Scientist: Which surface of the target does the binder cover?

Colleague: An exposed strand and the helices and loops around it, on the molybdenum cofactor biosynthesis protein MoaE from Actinomycetota. Every structure and binding effect discussed here is computed, not measured.

Scientist: The target sequence is: MRLVPPTTDDDWVGLTAEPIPVGRAVAWAERSHCGAVVLFTGTVRDHAEGRPGVSALEYEAYEEEIVPRLTAIVGEARRRWRVLGRVAVLHRLGVLDVGETAVLVAVSAPHRSEAFEAARFCIDTLKATVPIWKRETWEGGSDWAECSHPVDEVDEADEVAAP

The starting binder, a 93-residue minibinder, is: DELEKFVEEILEEMKDEFKGLSLEEIVDIFMELQKEIIKNYKGKDEDFEVWLVLFKEDDEDDNKDIYVAAIVVQEGDKTTIFLVAEFSDEDLQ

Co-folded model of the target and the binder:
Amino acid sequence: MRLVPPTTDDDWVGLTAEPIPVGRAVAWAERSHCGAVVLFTGTVRDHAEGRPGVSALEYEAYEEEIVPRLTAIVGEARRRWRVLGRVAVLHRLGVLDVGETAVLVAVSAPHRSEAFEAARFCIDTLKATVPIWKRETWEGGSDWAECSHPVDEVDEADEVAAP
Amino acid sequence: DELEKFVEEILEEMKDEFKGLSLEEIVDIFMELQKEIIKNYKGKDEDFEVWLVLFKEDDEDDNKDIYVAAIVVQEGDKTTIFLVAEFSDEDLQ
């Protein structure tokens, strides 16, 4: 349940019901031989698509399908950018309040251009292909909103994320 | 624009807080700043994103590493970069 940074691997993918350890992820990703670390976080906002007053989001996913897909995204990122240091792709599940972090991508690389491009690829591919569902709660109700395509989009991950 | 002015005012208020910080403390400050930026963003674009970029820059005159922390705000195709701090390895401790 609680995410712990790997000690020997340079890829950190995972799902958690606990708060994402953002500071630890950036510190973990930093390397003496990498001149840059790029961090992206997705944060719960207080409104979504014409629904002001959003108070919470709930994220659900099928964990046995998600981790292999996150691993494949990072593998493709390493294939496209051969010089990456460490890569973290972490997503929180469960109920999040406004202002909480739902997703993190952290990438280190020798230069900021590679780190940023790889991080952009990871988050864009995650959003397009990984089946994590969100439910928005607001005054007057709740409803499921898509935050990514369903399972049948996994085969297109490599094609969607071209820089 | 109003977002750029807002961000610059926050950074001016926080400029002394970037001295002597660990990397985790810099990230904590970024997370707080990110929340304020998002709260004050008035657009409808779900492509609104705030990134932290930390990178080394060579100082040709002193032959030592200078670390730069920057915030990148993306609003669809528009990118705005805010320089947050410059510091040495000693400042990260």

With that as our template, the best design so far, what do I38A and W51A do together?

Colleague: Predicted binding is far weaker. Binder I38, on the second helix, rests against target T43 and R45, contacts that alanine loses. Binder W51, on the first strand, fills a largely hydrophobic patch of target V38, F40, F116, A119, R120 and I123, whereas alanine reaches only F40. Lost packing probably explains it, though this variant cannot divide the blame.

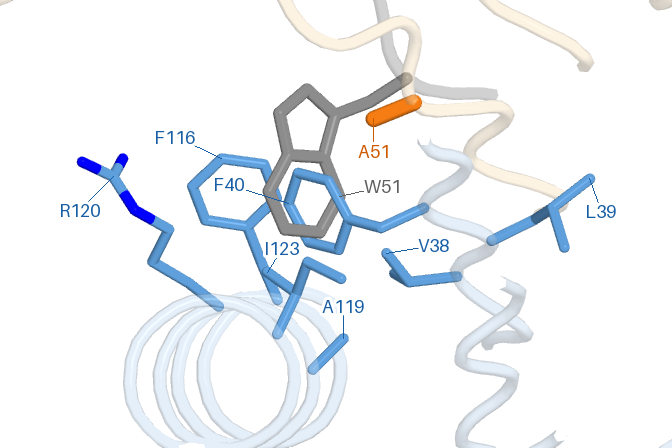
W51A beside target V38, F40, F116 and I123, with the old side chain gray, the new one orange and target residues blue. These views use one predicted model apiece and draw its polar contacts as dashes; only those that persist from model to model count as bonds in the text.

Scientist: What about K35Y, on the second helix?

Colleague: It comes out behind in the prediction. Lysine lies against target G99, and tyrosine touches V98 as well. The contacts don't explain the loss.

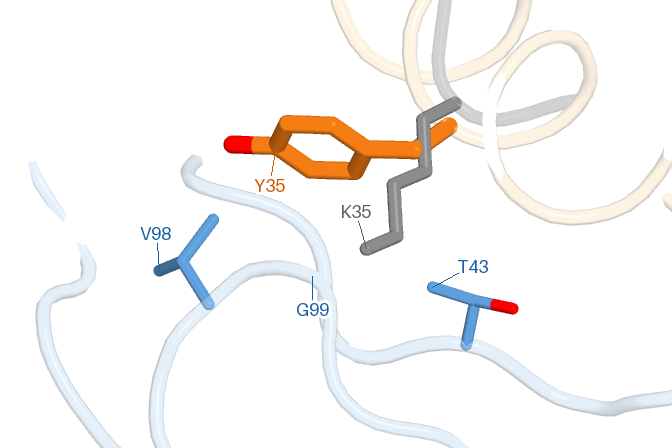
K35Y with target T43, V98 and G99.

Scientist: And F30I with L52Y?

Colleague: That variant is less likely to bind, by the model. Binder F30 reaches from the helix to target L39, but the shorter isoleucine makes no lasting contact. On the strand, tyrosine keeps leucine's packing and backbone hydrogen bond with L39. The missing phenyl ring is a plausible cause, but neither substitution is isolated.

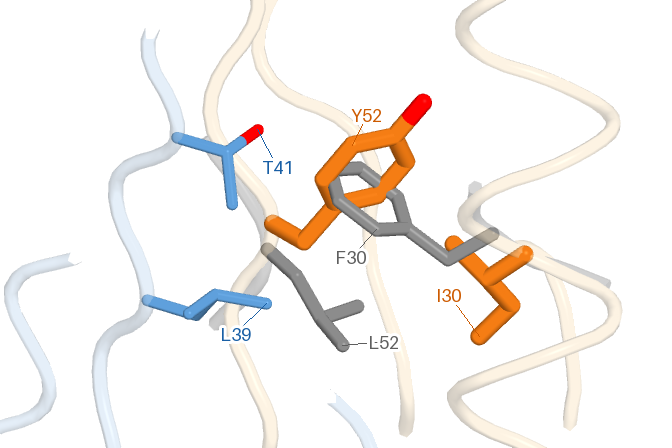
F30I and L52Y with target L39 and T41.

Scientist: How do L52I and L54M fare on that strand?

Colleague: They are predicted to destabilize the complex. Position 52 still packs against target L39, and both positions keep their backbone hydrogen bonds, to L39 and V37 respectively. Side-chain shape may matter, but the contacts offer no clear reason.

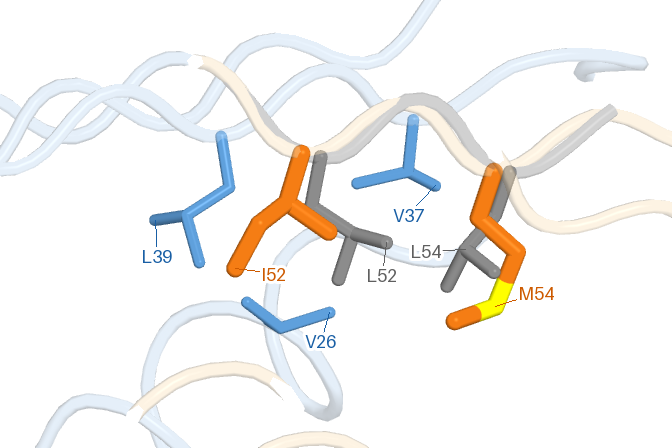
L52I and L54M with target V26, V37 and L39.

Scientist: What does K35Q do?

Colleague: Predicted binding is about the same. Glutamine sits against target G99 as lysine does, so the positive charge seems dispensable. The template stays as it is.

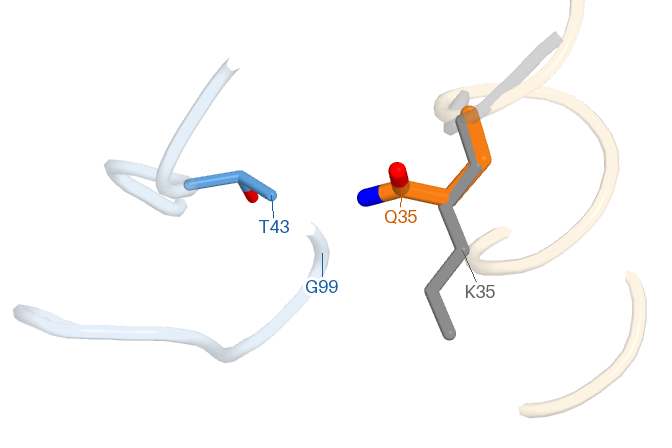
K35Q with target T43 and G99.

Scientist: And Q34A, next door?

Colleague: The prediction puts it behind. Binder Q34 hydrogen-bonds to target T41 and T43, and alanine touches neither. An amide suits those threonines, and losing it probably leaves the helix less well anchored.

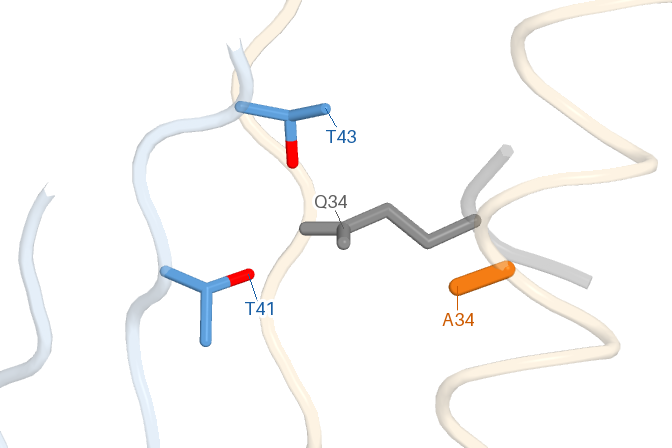
Q34A with target T41 and T43.

Scientist: What happens with Y67W, on the second strand?

Colleague: Predicted binding is stronger, and this becomes the template. Tyrosine has no consistent target contact, while tryptophan lies against target G35. Glycine leaves its backbone exposed, which a broad, flat ring may cover well. Binder V53 also gains contact with target R112.

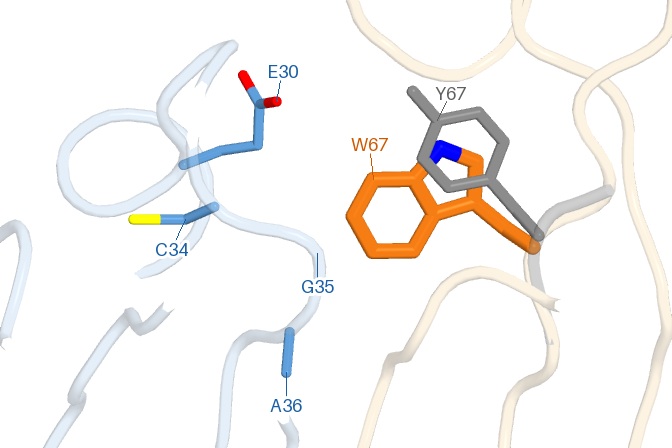
Y67W with target E30, C34, G35 and A36.

Scientist: How about F30A with D45N?

Colleague: By the model, the pair makes binding less likely. Alanine gives up the contact of binder F30 with target L39. Binder D45, in a loop, only grazes target R45, and asparagine loses even that. Both variants lacking F30 fall behind, which implicates the ring, although each carries another substitution.

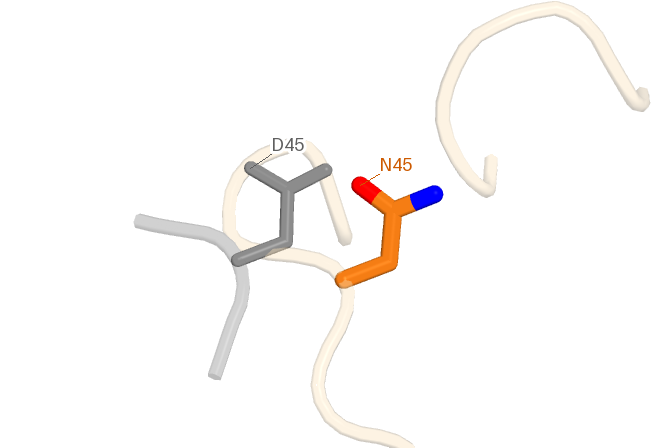
Close-up of D45N, with no target residue near enough to draw.

Scientist: And E24I together with K35Q?

Colleague: This variant comes out ahead in the prediction and becomes the template, retaining W67. Binder E24, on the second helix, packs against target G23, while isoleucine just brushes G23 and A27. Binder K35 only skims target G99 in the preceding template, but glutamine packs there and hydrogen-bonds to its backbone. That bond may help, as may a nonpolar neighbor for two small target residues. K35Q alone makes little difference on the starting design, so neither substitution can claim the credit.

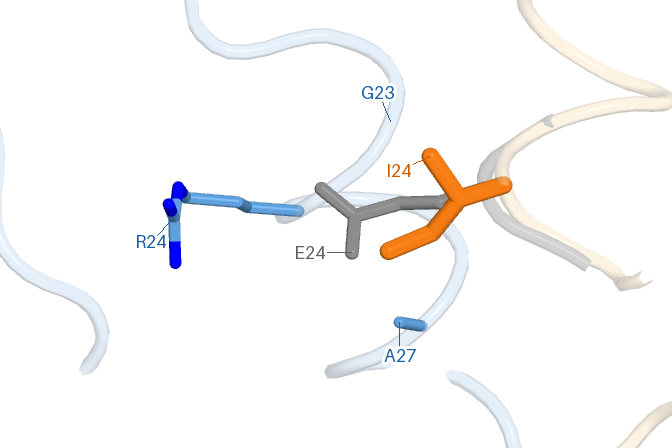
E24I with target G23, R24 and A27.

Scientist: What comes of M31L with Q74E?

Colleague: Predicted binding hardly changes, so neither is kept. In the helix, leucine meets target V22 as methionine does. On the second strand, glutamate turns a hydrogen bond with target R120 into a salt bridge, but binder E49 loses its own bridge to R120. The two acids may simply trade a partner.

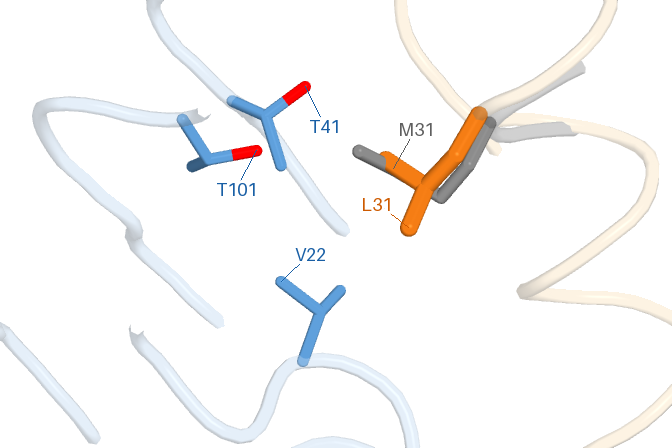
M31L with target V22, T41 and T101.

Scientist: And M31L with W51A?

Colleague: The model predicts a destabilized complex. Leucine maintains the contact with target V22, but alanine retains only target F40 from the tryptophan's patch, and binder E49 loses its bridge to target R120. The emptied patch is the likelier cause.

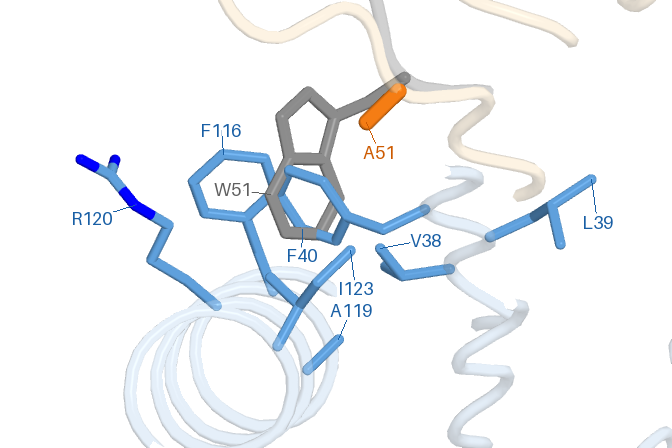
W51A with target V38, F40, F116, R120 and I123.

Scientist: What about K56R, on the first strand?

Colleague: It comes out level in the prediction and isn't adopted. Both residues lie against target G35 and share a backbone hydrogen bond with it, which needs no particular side chain.

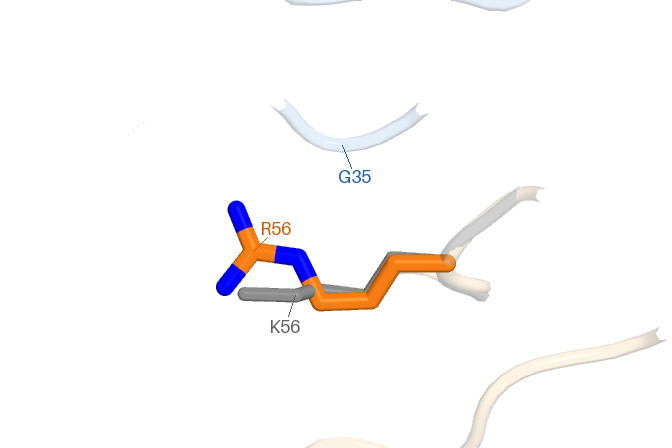
K56R with target G35.

Scientist: And M31L by itself?

Colleague: The variant is about as likely to bind as the template, by the model. Either hydrophobic side chain covers target V22, and methionine stays. This points to W51A as the cause of their joint setback.

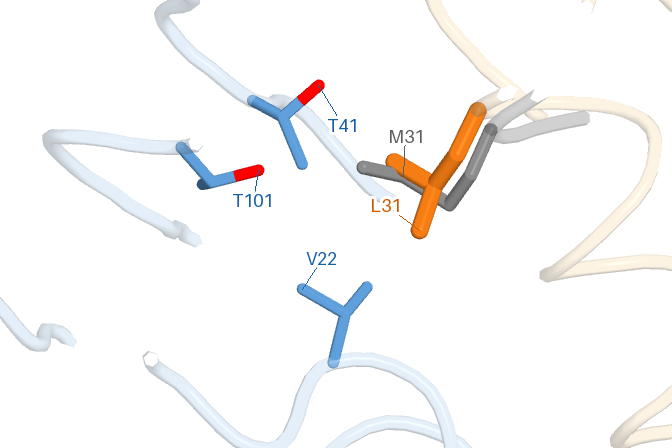
M31L with target V22, T41 and T101.

Scientist: How does D45P fare in the loop?

Colleague: Predicted stability is essentially unchanged. Proline, like aspartate, makes only glancing contact with target R45, so this position seems to contribute little. The template keeps D45.

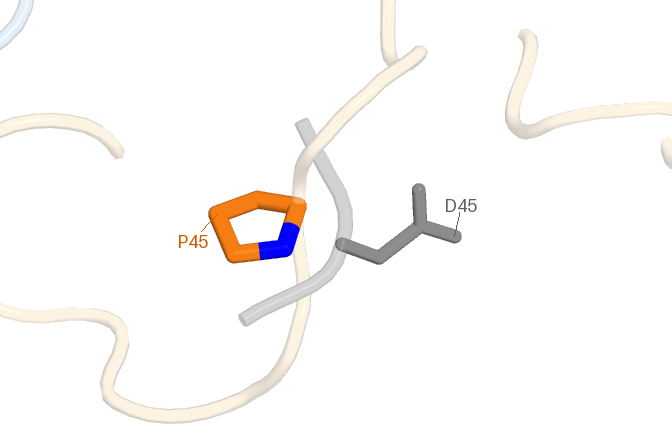
Close-up of D45P, with no target residue within drawing range.

Scientist: What does W51A do alone?

Colleague: It weakens predicted binding. Contacts with target V38, F116, A119, R120 and I123 vanish, leaving F40, and binder F48 comes off target R45. This isolates the tryptophan's importance: a methyl group apparently cannot fill so wide a patch.

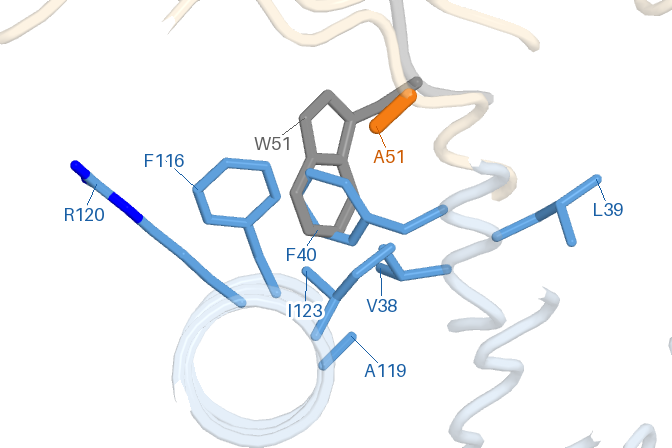
W51A with target V38, F40, F116, A119, R120 and I123.

Scientist: And E49D with W51M?

Colleague: They fall behind in the prediction. On the first strand, aspartate preserves glutamate's packing on target F40 and salt bridges to R120 and K127, still near the like-charged D124. Methionine reaches only target F40 and F116. Incomplete filling of the patch would agree with the alanine result, though E49D may contribute.

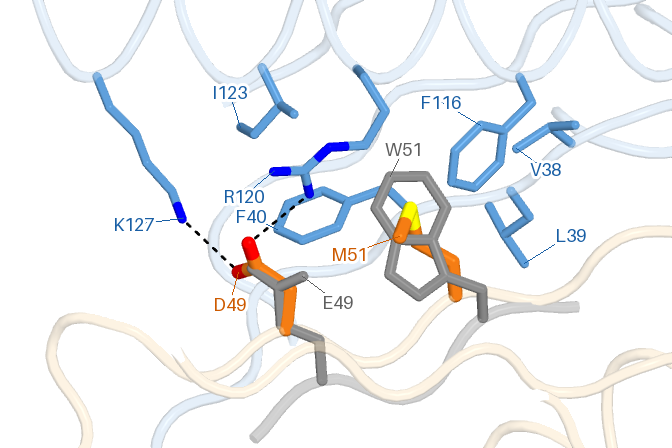
E49D and W51M with target F40, F116, R120 and K127.

Scientist: Which design is best overall?

Colleague: The template carrying E24I, K35Q and Y67W, which comes out far ahead of the start in the prediction.

Its sequence is: DELEKFVEEILEEMKDEFKGLSLIEIVDIFMELQQEIIKNYKGKDEDFEVWLVLFKEDDEDDNKDIWVAAIVVQEGDKTTIFLVAEFSDEDLQ

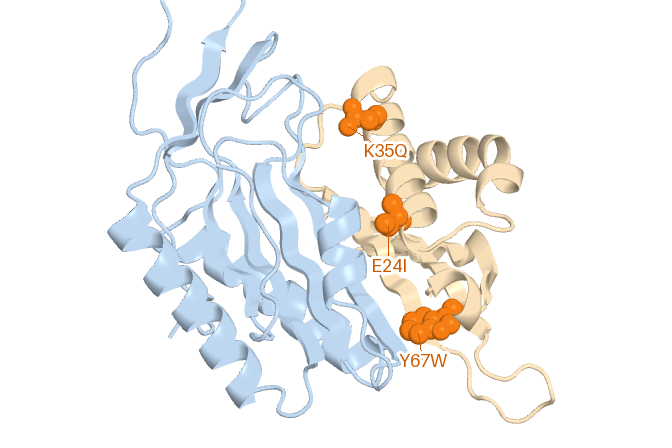
The final complex, with the target pale blue, the binder pale orange and side chains that differ from the start as orange spheres.

Scientist: So what does this target want from a binder?

Colleague: The predictions favor a strand whose backbone pairs with target L39, V37 and G35 through binder positions 52, 54 and 56. They favor tryptophan at binder 51 to fill the patch around target F40 and F116, and another at 67 over target G35 and A36. The acid at binder 49 meets target R120 and K127, though its value isn't isolated.

On the binder's helix, they favor glutamine at 34 for the target's threonines, and I24 with Q35 as a pair. Binder F30 against target L39 and I38 against target T43 and R45 also look worth keeping, on evidence from paired substitutions. Binder positions 31, 45 and 56 tolerate the replacements tried. By the model, avoid shrinking W51, removing the amide at 34, placing tyrosine at 35, or combining isoleucine at 52 with methionine at 54.